Client: Which surface of the target does this binder cover?

Consultant: The target is an EfeO-type cupredoxin-like domain-containing protein from the Terrabacteria group, possibly just one domain of it. The binder covers a patch of loops, with the adjoining strand and a short helix. All structures and binding outcomes here are computed predictions, not measurements.

Client: The target sequence is: MTVTEHEWAIQLPSEIPSGAVTFSVKNDGAVEHNFVIQETEQRLDGIQPGQTKTLQATLQPGTYNIVCDIPGHSEAGMKATVTVK

The starting design, a 94-residue minibinder, is: EKKFKFESDKPEYLIYEKGNYILKIVAAPDKKRKPNYVTVPMGVYDKKTGKELGAAQFYGFPPQKYMTSKELSKKFNKYSKKSKYFGKYIKELQ

Structure prediction before any mutation:
């Protein structure tokens, strides 16, 4: 599952299958970002420019809010909604 | 010169349109870094397509009532990274 982050967006599919998922989060930007699933509180921190980090999650069907919660980043656009089916 | 207002106690969203560009500026509290400190992410977008053309971020000192477009352009130039188009929209801001 590929996720790309850059200033100021998080790019991932809007819909994904339920169950076990591995997020491969690449920071394709110029500043540090993180990856937070607000509903489960699972997170990746310290993703430096050019770095890829992975997060393994098991997700039930529902709507999940993904953010970079570094101050100012979600407000600038580092947020996305994903529907798990 | 155009003036941009900044406040440190809650997120502020400033959107400016000039020529074919939209400048989105966010000022957000960063109290864990310092009291009354703000992080100021900025983005420039193509007005017709909505495509992100460039980005910058800087950290603010104590709250300022406003910042001129000239000062903001200088900070954007200083802190802009990986921007293929930042020169174009910086000219539009000046």
């Amino acid at each position: 599952m590929t996720v790309t982050e850059h200033e100021w967006a998080i790019q991932l599919p809007s819909e994904i299958p339920s169950g076990a998922v591995t997020f491969s989060v690449k920071n394709d930007g110029a500043v540090e970002h993180n990856f937070v699933i607000q509903e489960t509180e699972q997170r990746l921190d310290g993703i430096q420019p050019g770095q890829t980090k992975t997060l393994q999650a098991t997700l039930q069907p529902g709507t999940y809010n993904i953010v970079c919660d570094i101050p100012g980043h979600s407000e600038a656009g580092m947020k996305a909604t994903v529907t798990v089916k | 010169e155009k003036k941009f207002k900044f406040e440190s106690d809650k997120p502020e969203y400033l959107i400016y349109e000039k020529g074919n560009y939209i400048l989105k500026i966010v000022a957000a509290p960063d109290k864990k870094r310092k009291p009354n400190y703000v992080t100021v992410p900025m983005g420039v977008y193509d007005k017709k397509t909505g495509k992100e053309l460039g980005a910058a971020q800087f950290y603010g000192f104590p709250p300022q009532k406003y910042m001129t477009s000239k000062e903001l352009s200088k900070k954007f130039n200083k802190y802009s990274k990986k921007s293929k188009y930042f020169g174009k929209y910086i000219k539009e801001l000046q």

Each trial mutates the incumbent, the best binder so far. The first is Lys24Tyr/Val26Leu/Asp30Asn. Val26 rests against target Glu75 and Ala76, Lys24 grazes both, and Asp30 meets target Pro71. What happens?

Consultant: Predicted binding is weaker, and the binder has no reliable placement. Larger side chains may crowd the target helix, though the three mutations cannot be separated.

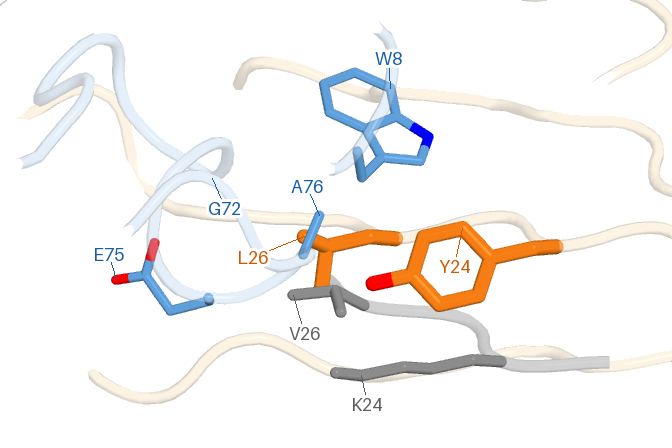
Val26Leu and Lys24Tyr near target Glu75 and Ala76, with old side chains gray, new ones orange and target residues blue. Throughout, dashed lines are the polar contacts of just the one model drawn; the description keeps to bonds found in a majority of the models.

Client: What about Asp30Ile/Met42Leu? Asp30 lies against target Pro71, and Met42 makes a backbone hydrogen bond to target Trp8.

Consultant: The modelled interface deteriorates, leaving the pose uncertain. Leucine keeps the same backbone groups, so any harm there is probably indirect. Isoleucine may also suit the loop poorly.

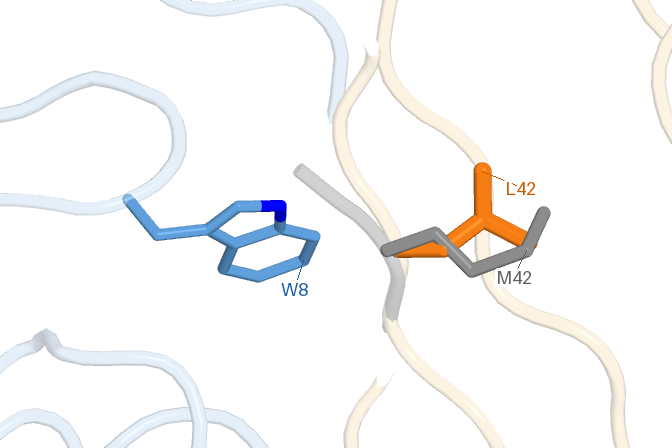
Met42Leu beside target Trp8.

Client: In Pro41Val/Glu52Arg, the proline nestles among target Trp8, Gly72 and Ala76, and the glutamate hydrogen-bonds to that tryptophan's backbone. How does it fare?

Consultant: Predicted affinity falls, and no dependable complex emerges. Valine lacks proline's compact ring, while arginine reverses the charge and adds length. Either could disturb the fit.

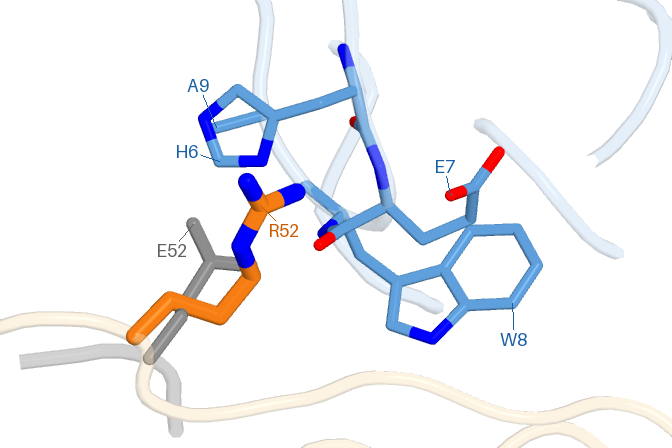
Glu52Arg near target His6, Glu7 and Trp8, laid onto the earlier design's pose.

Client: And Lys24Leu/Pro29Val? Lys24 only brushes target Glu75 and Ala76, and Pro29 skims target Pro71.

Consultant: Binding is predicted to be weaker, with no settled pose. Such light contacts explain little, although lysine may complement the target glutamate's charge and proline may shape the strand's end.

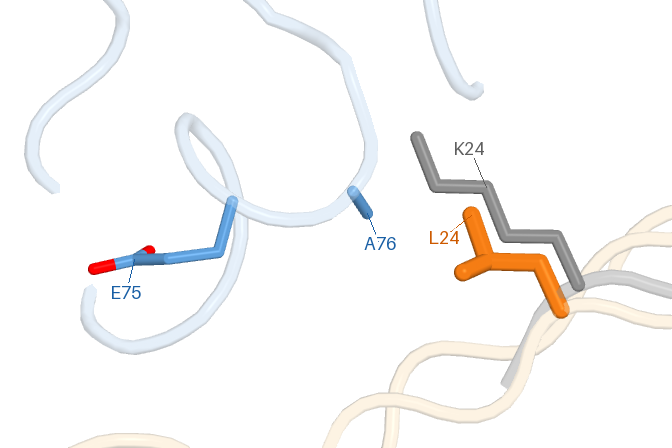
Lys24Leu beside target Glu75 and Ala76.

Client: Next is Thr39Leu/Lys82Asn. Thr39 just reaches target Pro71, and Lys82 has no lasting contact.

Consultant: The modelled interface deteriorates, and the docking becomes doubtful. Leucine is bulkier and less polar than threonine, but the contacts do not identify a cause.

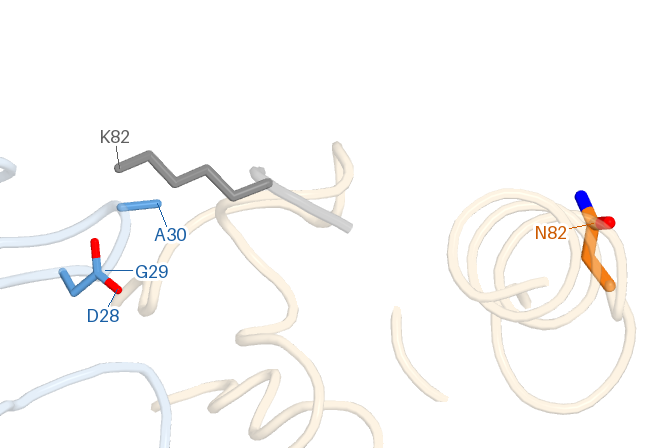
Lys82Asn near target Asp28 and Ala30, laid onto the earlier design's pose.

Client: What does Val26Thr/Glu52Lys do? Val26 sits against target Glu75 and Ala76, and Glu52 bonds to the backbone of target Trp8.

Consultant: It makes predicted binding weaker, without a trustworthy pose. Threonine keeps valine's shape but puts a hydroxyl into a packing contact. Lysine, like arginine earlier, cannot accept a hydrogen bond through its charged side chain. Both are plausible costs.

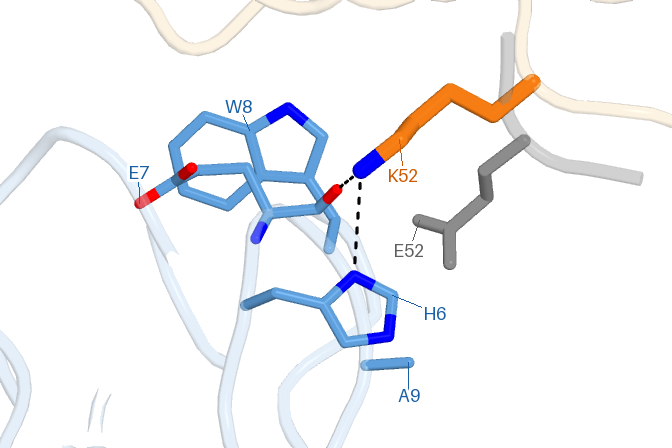
Glu52Lys near target His6, Glu7 and Trp8.

Client: How about Ala28Leu/Pro41Tyr? Ala28 grazes target Pro71 and Gly72, while Pro41 fits against target Trp8, Gly72 and Ala76.

Consultant: Predicted affinity falls, and the binder's position is unresolved. Glycine and alanine let a partner approach closely, so two larger side chains may hold the surfaces apart.

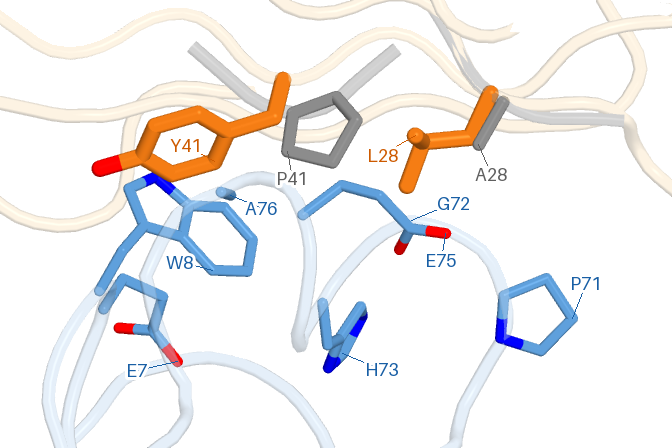
Pro41Tyr and Ala28Leu near target Trp8, Pro71 and Gly72, laid onto the earlier design's pose.

Client: Then comes Asp30Asn/Glu52Ile/Lys82Arg. Asp30 contacts target Pro71, Glu52 has its bond to target Trp8, and Lys82 has no steady partner.

Consultant: Predicted binding is about the same, so the incumbent stays. Asn30 keeps the proline contact, Ile52 brushes target His6, Glu7 and Trp8, and Arg82 remains free. The hydrogen bond from binder position 52 thus looks dispensable, so its loss alone hardly explains the earlier results.

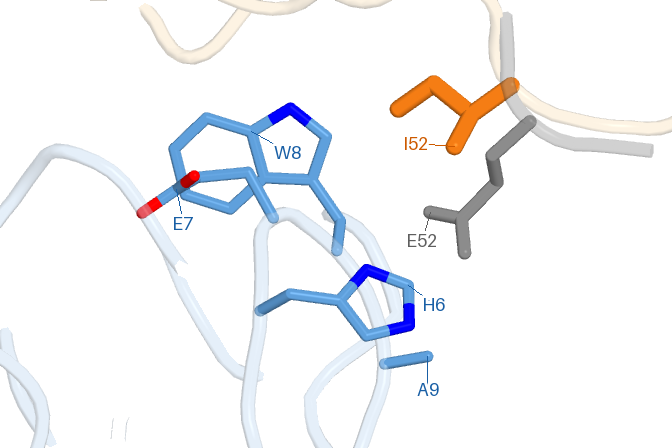
Glu52Ile beside target His6, Glu7 and Trp8.

Client: And Pro29Met/Pro41Ile/Lys82Asn? Pro29 skims target Pro71, Pro41 meets target Trp8, Gly72 and Ala76, and Lys82 holds nothing steadily.

Consultant: The modelled interface deteriorates, with no credible docking. Replacing prolines frees the backbone, and isoleucine may fit poorly beside the target tryptophan. Binder Pro41 looks sensitive, though it never changes alone.

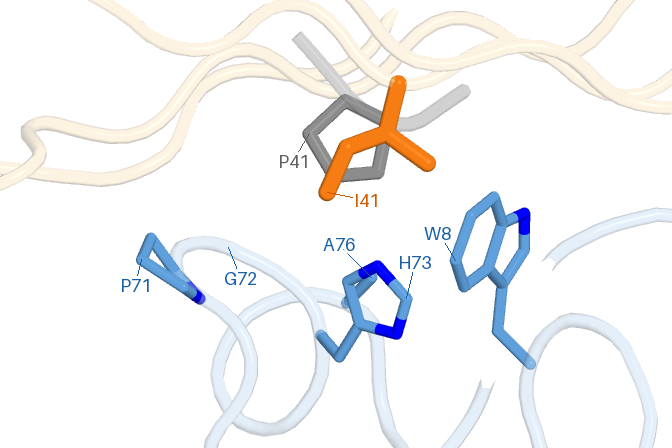
Pro41Ile near target Trp8, Gly72 and Ala76.

Client: What about Tyr21Phe/Gln64Glu? Neither original residue has a steady target contact.

Consultant: Predicted affinity rises, and this becomes the incumbent. Neither new residue engages the target, but binder Ala28 now rests against target Pro71. Removing a hydroxyl or adding a charge may subtly adjust the binder's fold.

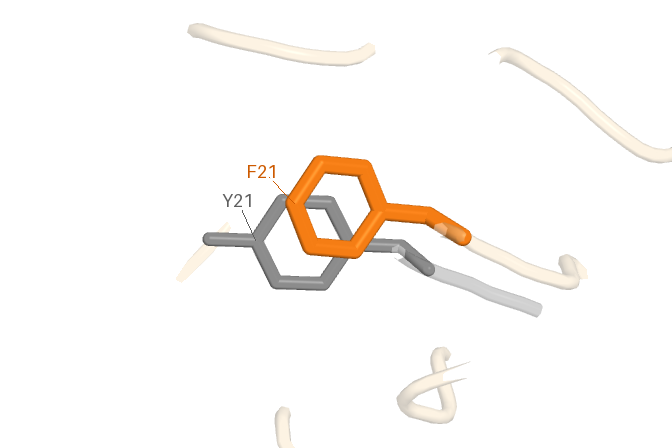
Tyr21Phe, with no target residue close enough to draw.

Client: Now Tyr45Trp/Gln57Phe/Tyr85Arg. Tyr45 brushes target Trp8 and Ala76. Gln57 lies against target Trp8 and hydrogen-bonds to target His73, and Tyr85 contacts target His6.

Consultant: Predicted binding is much weaker, and the pose becomes unreliable. Phenylalanine cannot reproduce glutamine's hydrogen bond, arginine removes an aromatic ring, and tryptophan adds bulk. Any could contribute.

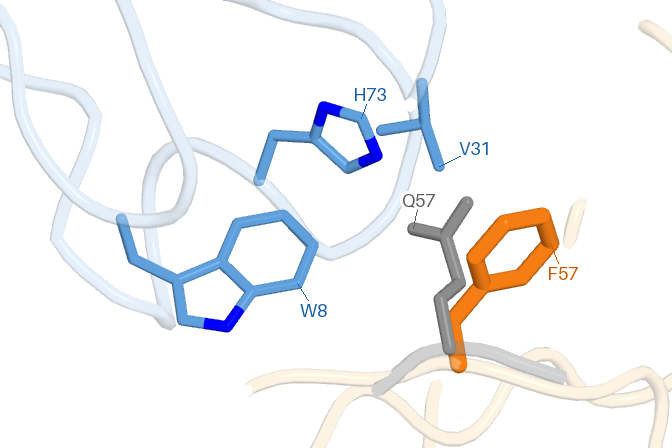
Gln57Phe near target Trp8, Val31 and His73, laid onto the earlier design's pose.

Client: Take Pro41Thr/Met42Phe/Phe61Asp. Pro41 touches target Trp8, Gly72 and Ala76, Met42 bonds to that tryptophan through the backbone, and Phe61 has no regular contact.

Consultant: The modelled interface deteriorates sharply, and no clear pose survives. Two neighbouring contacts with target Trp8 change together, which could unsettle the strand carrying them.

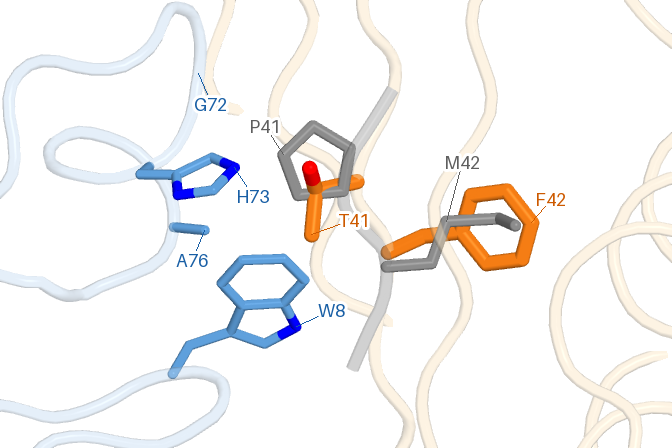
Pro41Thr and Met42Phe near target Trp8 and Gly72, laid onto the earlier design's pose.

Client: And Tyr45Asp/Ala56Pro/Lys84Leu? The old contacts are all light: Tyr45 with target Trp8 and Ala76, Ala56 with target Trp8, and Lys84 with target Asp28.

Consultant: Predicted affinity falls steeply, with the placement in doubt. Proline removes a backbone hydrogen-bond donor and may distort the strand. Aspartate puts charge beside a nonpolar patch, and leucine removes a positive charge near the target aspartate.

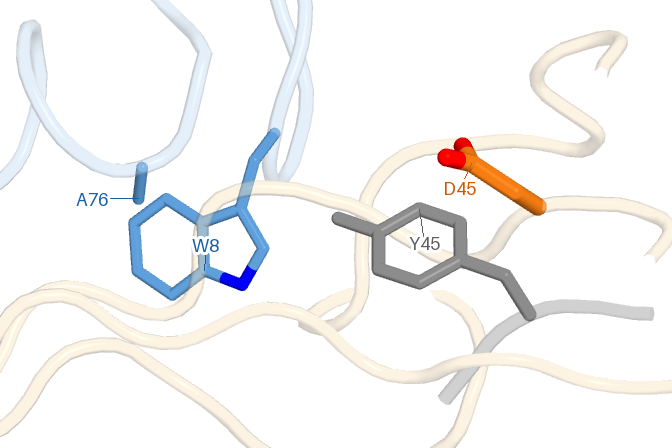
Tyr45Asp near target Trp8 and Ala76, laid onto the earlier design's pose.

Client: What of Asp30Asn/Tyr85Asn, where Asp30 meets target Pro71 and Tyr85 leans on target His6?

Consultant: Predicted binding is weaker. Asn30 keeps its contact, but Asn85 has none. Binder Ala28 loses target Pro71 and binder Ala55 loses target Trp8, although binder Lys24 gains packing and a hydrogen bond to the backbone of target Ala76. Since Asp30Asn appears in an earlier neutral trial, losing the tyrosine ring is the likelier cost.

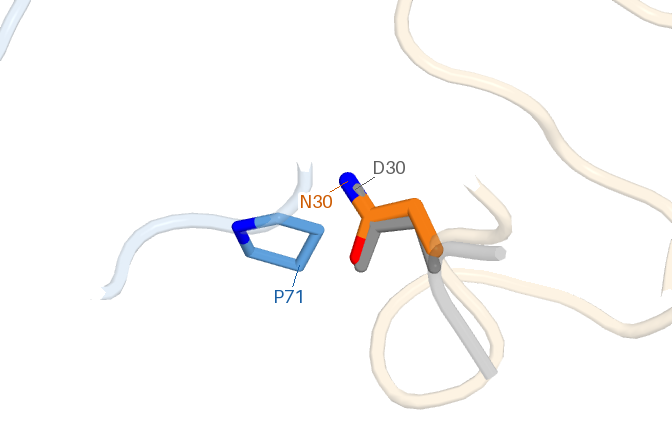
Asp30Asn beside target Pro71.

Client: Next, Val26His/Glu52Phe. In this incumbent, Val26 contacts target Gly72, Glu75 and Ala76, while Glu52 touches and hydrogen-bonds to target His6.

Consultant: Here the modelled interface deteriorates greatly, and no convincing arrangement appears. Both rings may be too bulky, and histidine adds polarity where valine fits snugly against the target helix.

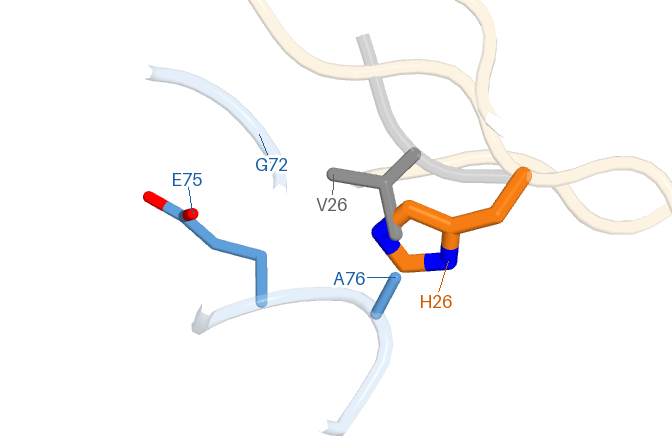
Val26His beside target Gly72, Glu75 and Ala76.

Client: How does Glu12Ser/Phe61Asp fare? Neither starting residue touches the target consistently.

Consultant: Predicted binding is stronger, giving a new incumbent. Ser12 and Asp61 make no steady contacts either, yet binder Lys84 and Tyr85 now settle against target Asp28, suggesting an indirect adjustment of their loop. Phe61Asp is tolerated here, which shifts suspicion for its earlier trial toward Pro41Thr/Met42Phe.

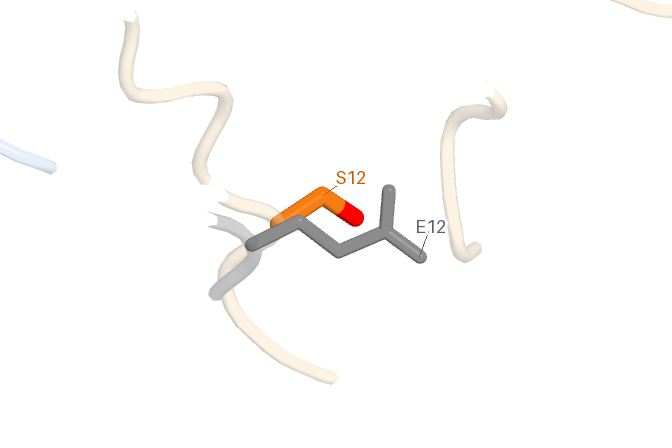
Glu12Ser, with no target residue within drawing range.

Client: And Pro29Leu/Tyr45Glu/Ser83Met? Pro29 grazes target Pro71, Tyr45 target Trp8 and Ala76, and Ser83 target Asp28.

Consultant: Predicted affinity falls a long way, and the pose is indeterminate. Binder Pro29 and Tyr45 may support the fold more than their faint contacts suggest, but that remains an inference from combined mutations.

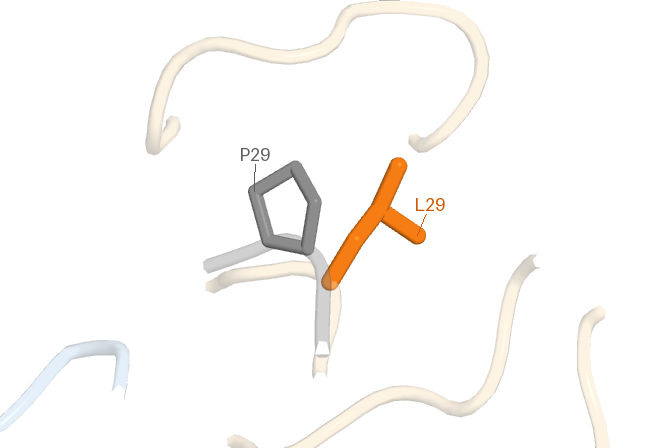
Pro29Leu, with no target residue near enough to show.

Client: What about Tyr37Lys/Thr39Leu? Tyr37 has no stable contact, and Thr39 lightly meets target Pro71.

Consultant: The modelled interface deteriorates. Lys37 stays clear, Leu39 only brushes target Ile70, Pro71 and His73, and binder Tyr13 loses its contact with target Glu75. Leucine may nudge the binder aside without gaining firm packing, consistent with its earlier trial.

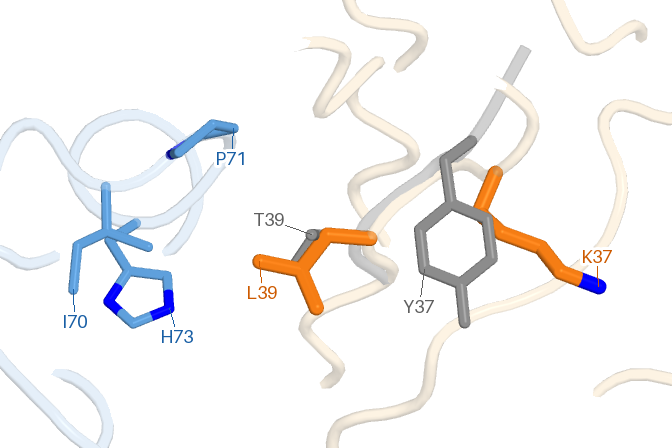
Thr39Leu and Tyr37Lys near target Ile70, Pro71 and His73.

Client: Then Pro62Val/Phe86Gly/Lys91Glu. Phe86 lies against target Glu7, while Pro62 and Lys91 have no persistent contacts.

Consultant: The modelled interface improves, and this variant takes over as incumbent. None of the new residues contacts the target steadily. Glycine might let its loop relax, but the contacts do not explain the gain.

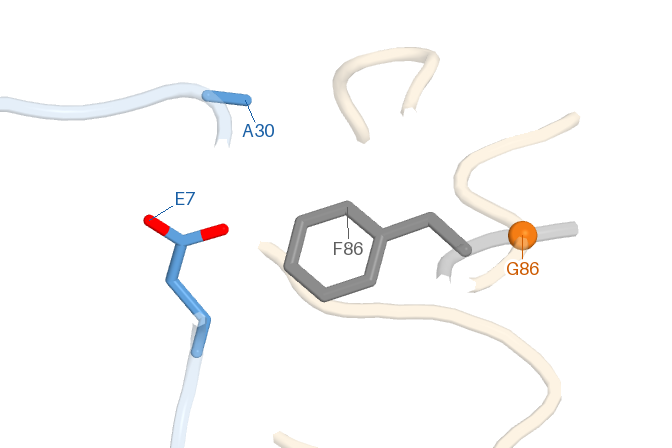
Phe86Gly near target Glu7 and Ala30.

Client: Which design is best overall?

Consultant: That one, carrying Glu12Ser/Tyr21Phe/Phe61Asp/Pro62Val/Gln64Glu/Phe86Gly/Lys91Glu. Its predicted binding is far stronger than the starting design's, and its modelled interface is confident. Its sequence is: EKKFKFESDKPSYLIYEKGNFILKIVAAPDKKRKPNYVTVPMGVYDKKTGKELGAAQFYGDVPEKYMTSKELSKKFNKYSKKSKYGGKYIEELQ

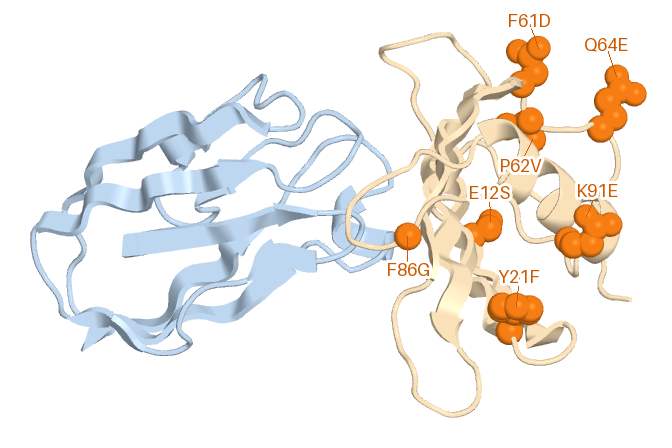
The final complex, with the target pale blue, the binder pale orange and side chains that differ from the start as orange spheres.

Client: So what does this target want from a binder?

Consultant: The predictions favor preserving the central contacts and adjusting residues away from them. Around target Trp8, that means compact Pro41 and Ala55, the backbone bond from Met42, and polar Gln57, which also bonds to target His73. Target Glu75 is covered by binder Pro11, Tyr13 and small, nonpolar Val26. Target Pro71 suits modestly sized binder residues: Thr39, and aspartate or asparagine at position 30.

At the edge, the predictions favor aromatic Tyr85 against target His6 and Asp28, and positive Lys84 forming a salt bridge with that aspartate. Binder Lys81 covers target Ala30 and Val31, while Glu52 bonds to target His6 but appears replaceable by isoleucine.

They disfavor extra bulk facing the target helix, positive charge at binder position 52, and replacing binder Pro29, Pro41 or Tyr45. Because mutations always come in groups, these are patterns rather than isolated effects.